# Tuning a minibinder against BgtE-5929

The starting design was an 85-residue minibinder that presented a three-stranded sheet to BgtE-5929, a protein from the powdery mildew fungus Blumeria. All structures and binding effects described here were computed, not measured.

Target sequence: MRLLRLASIIALHGHLVTVSSYNYYRCLSGVRFPKAKIHLLGTQIRNKADGHRIKYIDIEDGMPIYEFDTQVINNVRHLYLIKANLATEALWVMEEINEVRKYCNPT

Starting binder: MLSEEERRKQERYEKIAKKLAKKAKKFAEKVLKKLNEGGEKWRASVEYWFEKEDGRTYAKIAVILSNKEGKKEIYIYFVFIVEVD

Predicted structure:
Amino acid sequence: MRLLRLASIIALHGHLVTVSSYNYYRCLSGVRFPKAKIHLLGTQIRNKADGHRIKYIDIEDGMPIYEFDTQVINNVRHLYLIKANLATEALWVMEEINEVRKYCNPT
Amino acid sequence: MLSEEERRKQERYEKIAKKLAKKAKKFAEKVLKKLNEGGEKWRASVEYWFEKEDGRTYAKIAVILSNKEGKKEIYIYFVFIVEVD
Repeated sequence: MRLLRLASIIALHGHLVTVSSYNYYRCLSGVRFPKAKIHLLGTQIRNKADGHRIKYIDIEDGMPIYEFDTQVINNVRHLYLIKANLATEALWVMEEINEVRKYCNPT
Repeated sequence: MLSEEERRKQERYEKIAKKLAKKAKKFAEKVLKKLNEGGEKWRASVEYWFEKEDGRTYAKIAVILSNKEGKKEIYIYFVFIVEVD
């Protein structure tokens, strides 16, 4: 049985404009994440609503680092991380491959 | 590597998410008419993605609102369960 459930519609207050563009973070491997997903994760981190999917793992530049995704590509584990400034809304997205972290570029 | 079954599931999820995104865009257009009566110029875009958690697959739809001056952004999220088990 395949059940589509409309569990919730969460509408936050706002101001709308029709736009054709779409923003991503693009990592060096080519993996990309929607800006809106990263923004939601950042909001969850700042509100301490991070569950088992968003795991604090490190500190860098005085800012906590959280793991939010793991992928296996060509038998290599890729970790996807957010470095968050908890005093502001600033976020950085990183891809870690073989213990080397590289920033993903907002586009 | 995706199996045939997983590939068909992903295709079904995409169809559902695209329909929901279209509805979200229509919602956005209705709100735009009202907001732009205030004289400000706002833009909207729609994004979606999927997440799996606790045996459920979610389609998450975001409407991103930005003021033309770029200093205000508002995110509206819609969350749907597209698979259980």

The binder's third strand lay along a target strand, with Tyr77 pairing backbone to backbone with target Ile10, and Phe78 and Phe80 resting on target Ile9. Binder Trp49, Ile64, Tyr75 and Tyr77 gathered around Ala36 in a target helix. Binder Glu51 and Glu53 formed salt bridges with target Arg53, and Glu73 with target Lys35.

Each design below was made by substituting binder residues in the reference, the best design up to that point, and was compared with it.

## Design 1: K60Y/Y77I

Lys60, on the second strand, lay near the like charge of target Arg53. Tyr77 packed against target Ala36 and Leu40 and hydrogen-bonded to their backbones and to His39. Applied to this binder, K60Y/Y77I was predicted to be detrimental to binding. No reliable pose emerged. Losing the tyrosine's hydrogen bonds may have mattered, but the two effects could not be separated.

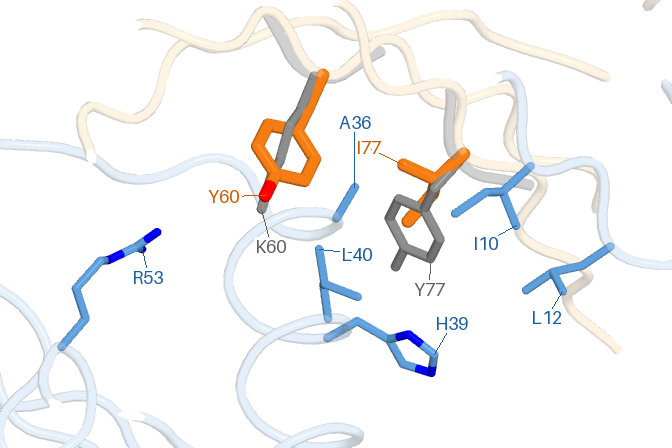
K60Y/Y77I laid onto the reference pose near target Ile10, Ala36, His39, Leu40 and Arg53, with old side chains gray, new ones orange and target residues blue. The close-ups each come from a single predicted structure, whose polar contacts are dashed; the text counts only contacts that most of the models share.

## Design 2: L35F/I64E

Leu35, in the binder's helix, had no steady target contact, while Ile64 on the second strand packed against target Ala36. For this variant, predicted binding deteriorated sharply. The model could not place the binder with confidence, possibly because a charged glutamate suited the nonpolar alanine contact poorly.

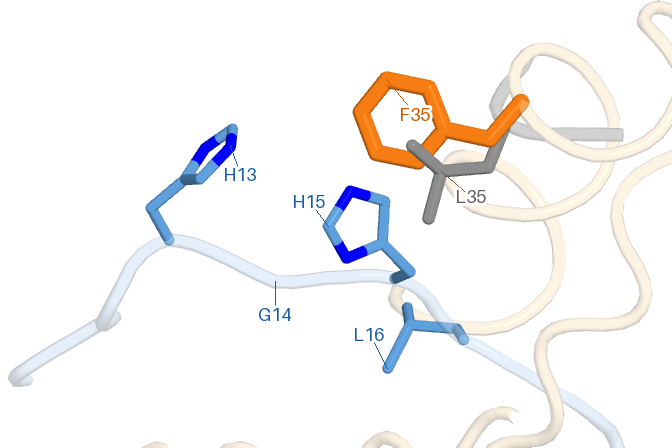
L35F laid onto the reference pose, with target His13, Gly14, His15 and Leu16.

## Design 3: S45T/L65F

Neither Ser45 on the first strand nor Leu65 on the second contacted the target consistently. In a word, the prediction was worse. The pose shifted, with Thr45 meeting target Ser20 and binder Glu51 bridging to target Lys37. However, binder Glu53 lost its salt bridge and Ile64 left target Ala36, losses that may have outweighed the gains.

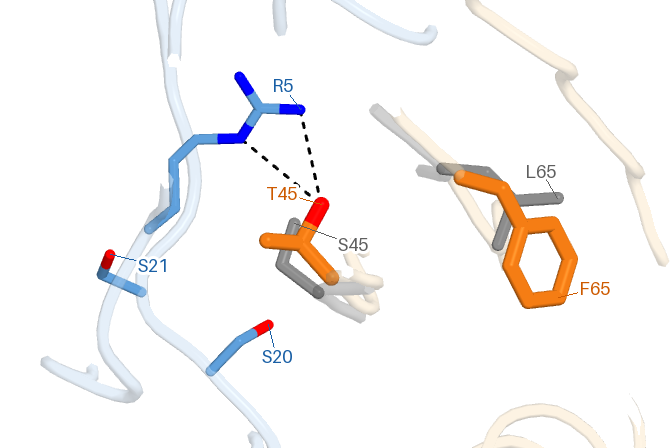
S45T/L65F with the old binder laid onto the new pose, beside target Arg5, Ser20 and Ser21.

## Design 4: K60M/E83M

Lys60 sat near target Arg53, and Glu83, late in the third strand, grazed target Arg2 and Leu3. The pair was predicted to be roughly neutral for binding. In a shifted pose, Met60 only brushed target Leu40, Met83 made no steady contact, and binder Glu51 bridged to target Lys37. Removing the like charge brought no evident net benefit.

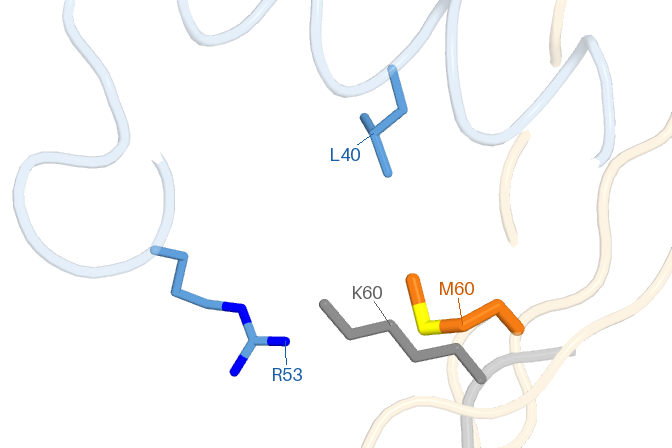
K60M with target Leu40 and Arg53.

## Design 5: Y48F/E73Y

Tyr48 on the first strand lightly touched target Pro34, and Glu73 on the third formed the salt bridge with target Lys35. Binding probably deteriorated greatly, according to the model. The pose became uncertain. Tyrosine could not supply the negative charge that complemented the lysine, a plausible cause, although Y48F may have contributed.

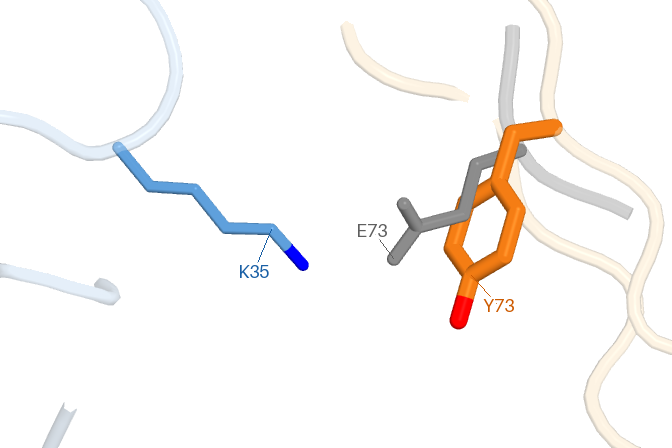
E73Y laid onto the reference pose, with target Lys35.

## Design 6: K52E/I81M

Lys52 on the first strand grazed target Arg53, while Ile81 on the third brushed target Leu4, Arg5 and Ala7. The computed verdict was worse. The binder shifted, Glu52 found no steady partner, and Met81 packed against target Arg5. These contacts did not readily explain the decline.

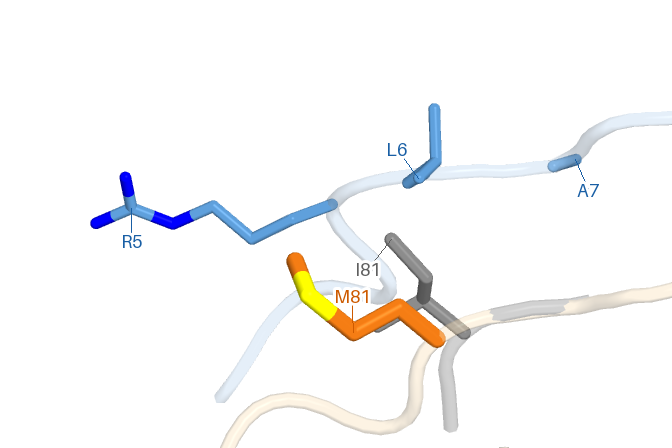
I81M with target Arg5, Leu6 and Ala7.

## Design 7: E47R/Y77H

Glu47 on the first strand hydrogen-bonded to the backbone of target Ala36, and Tyr77 lay against target Ala36, His39 and Leu40. These substitutions were predicted to be strongly detrimental to binding. No dependable pose was found. Arginine may have been unwelcome near target Lys35 and Lys37, and histidine offered Leu40 a more polar surface.

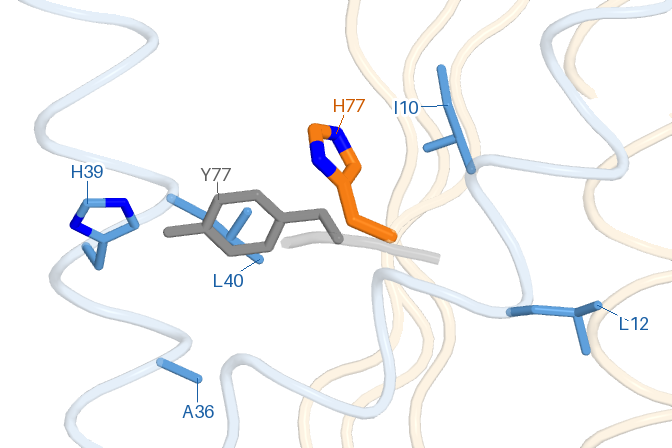
Y77H with target Ile10, Leu12, Ala36, His39 and Leu40.

## Design 8: L35F/I81F

Leu35 made no steady contact, and Ile81 only skimmed target Leu4, Arg5 and Ala7. For this variant, predicted binding deteriorated. Phe81 packed on target Ala7 in a shifted pose, while Phe35 remained unengaged. The added bulk may have disturbed the fit, though the contacts gave no clear cause.

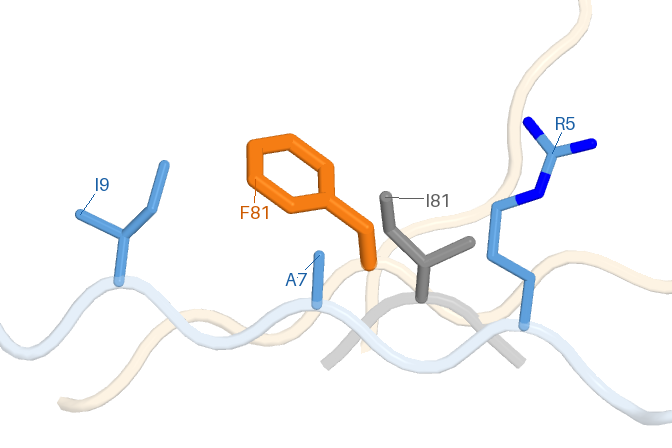
I81F with target Arg5, Ala7 and Ile9.

## Design 9: E47Q/Y77I

Glu47 bonded to the backbone of target Ala36, while Tyr77 both paired with the target strand and reached across to its helix. In short, the prediction was far better, and this design became the reference.

Gln47 hydrogen-bonded to the backbones of target Asn23, Lys35 and Ala36 and packed on Pro34. Ile77 kept the pairing with target Ile10 and the packing on Leu40. As the pose shifted, binder Val79 paired with target Ala7, Tyr75 packed on target Leu12, and Phe78 on target Leu6.

Glutamine's amide can donate as well as accept hydrogen bonds, which suits exposed backbone, and the smaller isoleucine may have let the strands settle together. Since Y77I also appeared in Design 1, its value seemed to depend on its companions.

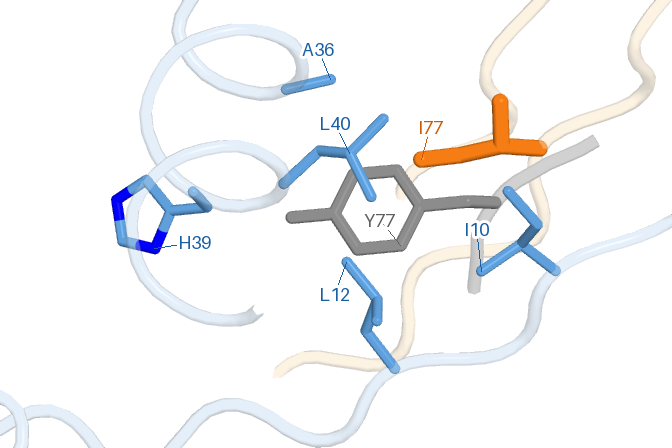
Y77I with target Ile10, Leu12, Ala36, His39 and Leu40.

## Design 10: E51W/I81F

In the new reference, Glu51 grazed target Lys37 and Arg53, while Ile81 packed on target Leu3 and Ala7 and paired with the Arg5 backbone. The substitutions were predicted to be highly detrimental to binding. The binder could not be placed reliably. Tryptophan removed an acid from a basic neighborhood, and phenylalanine may have crowded the paired strands.

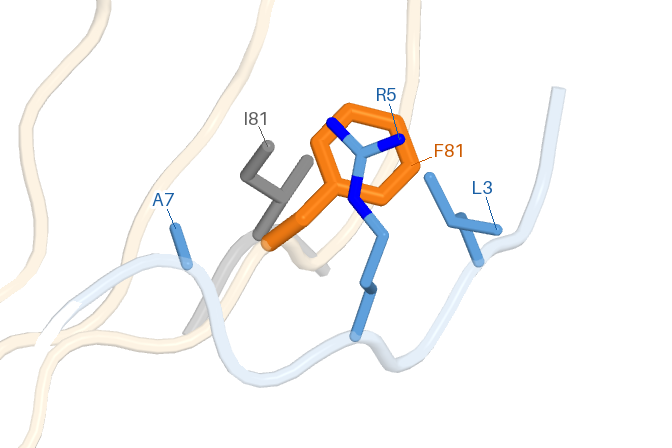
I81F laid onto the reference pose, with target Leu3, Arg5 and Ala7.

## Design 11: K68V/E83F

Lys68, in a loop, brushed target Val19, and Glu83 brushed target Met1 and Leu3. Binding probably deteriorated in this modelled variant. Both new side chains remained marginal, while binder Arg12 left target Arg2 and Ile81 lost its packing on target Leu3. The target's N-terminal end seemed less securely held.

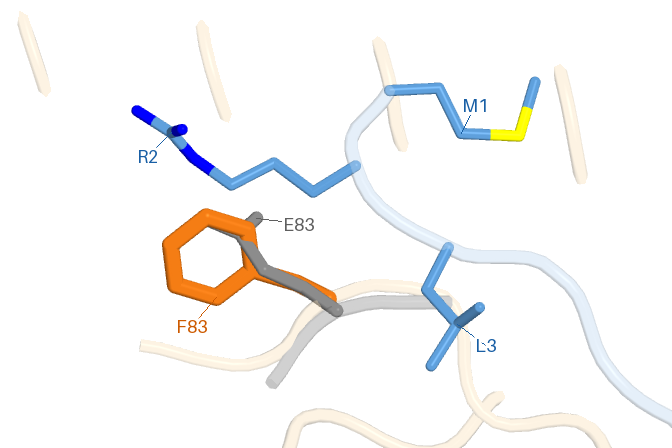
E83F with target Met1, Arg2 and Leu3.

## Design 12: F80L/E83G

Phe80 on the third strand packed against target Leu4, Arg5 and Leu6, whereas Glu83 was peripheral. Put briefly, the prediction was far worse. Leu80 only grazed target Leu6, Gly83 had no steady contact, and the binder's helix lost its packing on target Arg2 and Leu4. Leucine probably covered too little surface, and glycine may have loosened the strand.

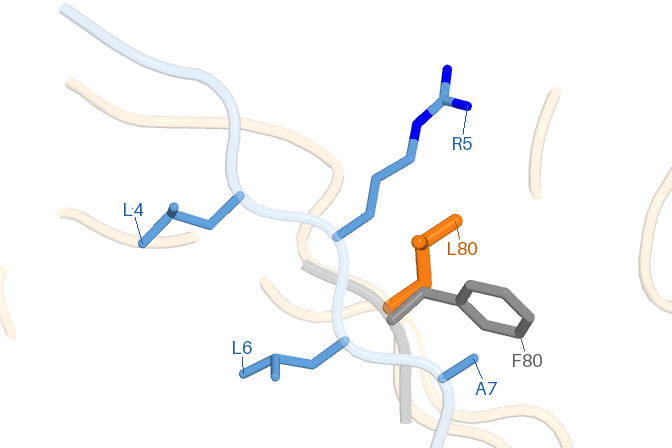
F80L with target Leu4, Arg5, Leu6 and Ala7.

## Design 13: E73W/I81D

Glu73 paired with the backbone of target Gly14, packed on Leu16 and bridged to Lys35. Ile81 lay against target Leu3, Arg5 and Ala7. This pair was predicted to be very damaging to binding. In a shifted pose, Trp73 packed on target His13, Gly14 and His15 without the salt bridge, and Asp81 disengaged. Aspartate favors neither strands nor nonpolar neighbors, so both ends of the pairing probably suffered.

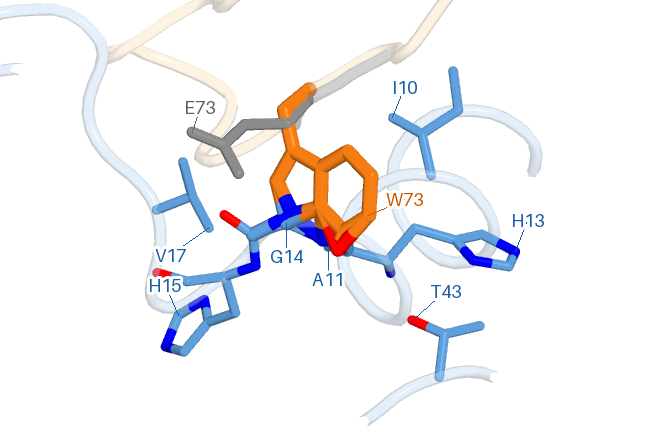
E73W with the old binder laid onto the new pose, near target His13, Gly14 and His15.

## Design 14: K52I/E53R

Lys52 now had no steady contact, but its neighbor Glu53 packed against target Arg53 and formed a salt bridge with it. For this variant, predicted binding fell steeply. No trustworthy pose resulted. The likeliest explanation was that charge reversal turned attraction into repulsion, though K52I was not tested separately.

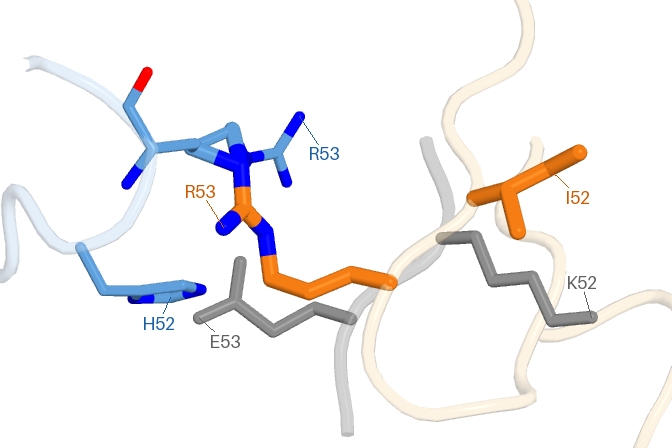
K52I/E53R with target His52 and Arg53.

## Design 15: Y75N/V84R

On the third strand, Tyr75 paired with target Leu12, packed on Leu12, Ala36 and His39, and hydrogen-bonded to His39. Val84 paired with the backbone of target Met1. The computed verdict was far worse. The pose was unresolved. Asparagine was probably too small to span the target's strand and helix, and Arg84 may have been repelled by target Arg2.

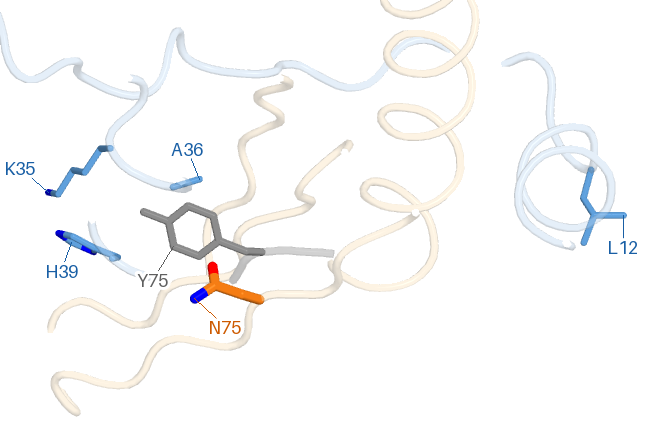
Y75N with target Leu12, Lys35, Ala36 and His39.

## Design 16: K52N/I64M

Lys52 lacked a steady partner, and Ile64 rested on target Ala36. The substitutions were predicted to be about neutral for binding. Asn52 made a backbone hydrogen bond to target Arg53, and Met64 packed on target Lys35 and Ala36. Methionine preserved the nonpolar contact, which may explain its tolerance, but the reference stayed unchanged.

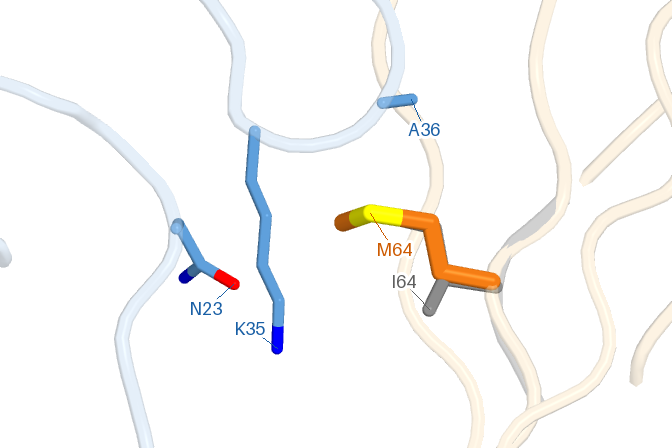
I64M with target Asn23, Lys35 and Ala36.

## Design 17: E37A/K60Y

Glu37, in the binder's helix, had no steady target contact, and Lys60 just reached target Leu40. For this variant, predicted binding improved, and it became the reference.

Tyr60 packed on target Leu40 and binder Glu51 bridged to target Lys37, although binder Ile16 lost target Leu4. The ring plausibly covered the leucine better than lysine had, while any effect of the unengaged Ala37 would have been indirect. K60Y and Y77I had fared poorly together in Design 1, which suggested that Gln47 or Ala37 provided a needed context.

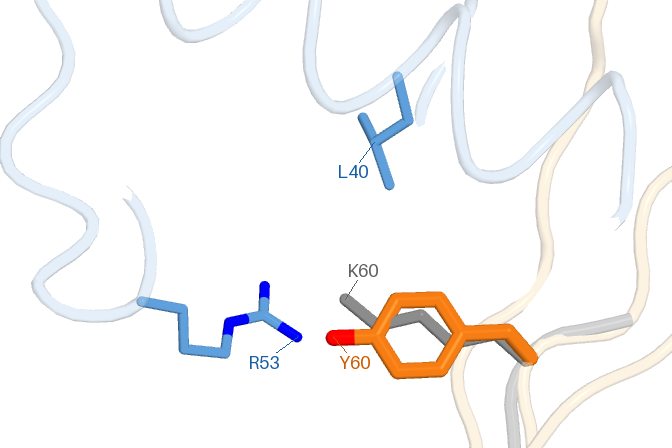
K60Y with target Leu40 and Arg53.

## Design 18: N67Q/Y75R

Asn67 on the second strand made no steady contact, while Tyr75 paired with target Leu12 and packed on Leu12, Ala36 and His39. In brief, the prediction was far worse. The binder adopted a different pose, in which Arg75 retained only target His39 and Gln67 remained unengaged. Together with Design 15, this suggested that the site favored an aromatic ring over a polar or charged group.

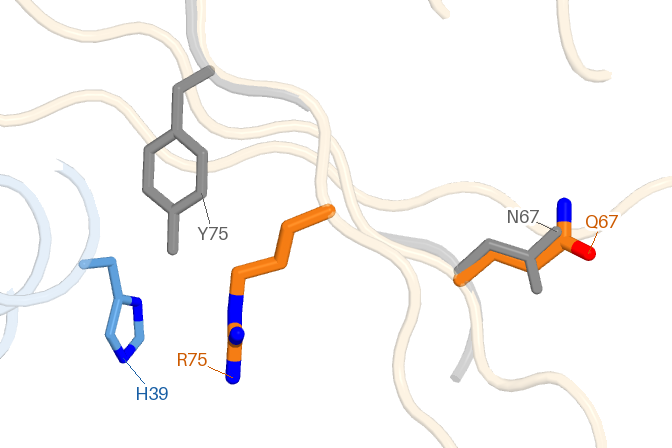
N67Q/Y75R with the old binder laid onto the new pose, beside target His39.

## Design 19: K68L/K72R

Lys68 skimmed target Val19, Ser20 and Ser21, and Lys72 on the third strand grazed target Gly14. This pair was predicted to be essentially neutral for binding. Leu68 packed on target Leu16, and Arg72 brushed target Gly14 and Leu16. These contacts were probably too peripheral to matter, and the reference was retained.

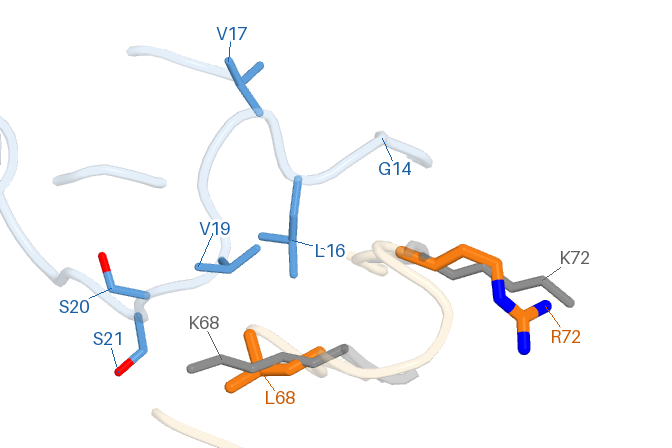
K68L/K72R with target Gly14, Leu16, Val19, Ser20 and Ser21.

## What the predictions favored

The best design overall was Design 17, carrying E37A/E47Q/K60Y/Y77I. It had a confidently modelled interface and far better predicted binding than the start.

Final binder: MLSEEERRKQERYEKIAKKLAKKAKKFAEKVLKKLNAGGEKWRASVQYWFEKEDGRTYAYIAVILSNKEGKKEIYIIFVFIVEVD

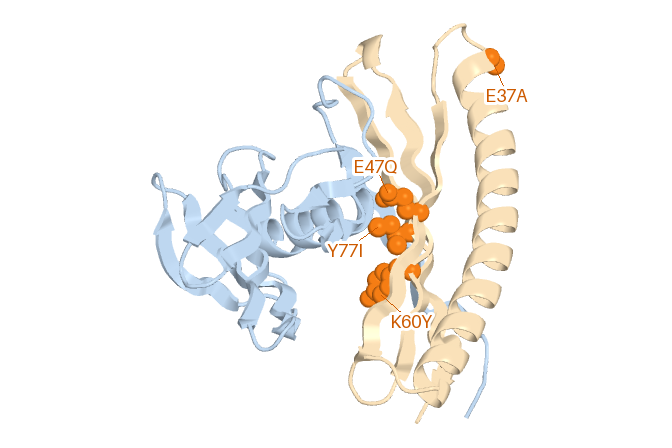
The final complex, with the target pale blue, the binder pale orange and side chains that differ from the start as orange spheres.

The predictions favored a long backbone pairing between the binder's third strand and the target from Met1 to Leu16. Along it, they favored aromatic Tyr75 against target Leu12, Ala36 and His39, compact Ile77 against target Leu40, broad Phe78 and Phe80 around target Leu6, and branched Ile81 against target Leu3 and Ala7.

Around the target helix, they favored a neutral amide at binder position 47 for backbone hydrogen bonds, nonpolar packing from binder Trp49 and from isoleucine or methionine at 64, and tyrosine at 60 alongside Gln47. Acids at binder positions 51, 53 and 73 suited the target's Lys35, Lys37 and Arg53.

Designs that removed those acids, put a charge at binder position 64 or 75, shrank Phe80 or replaced Ile81 were predicted to bind less well, and extra peripheral contacts offered little. Because substitutions came in pairs, these preferences remained inferences, best applied in combination.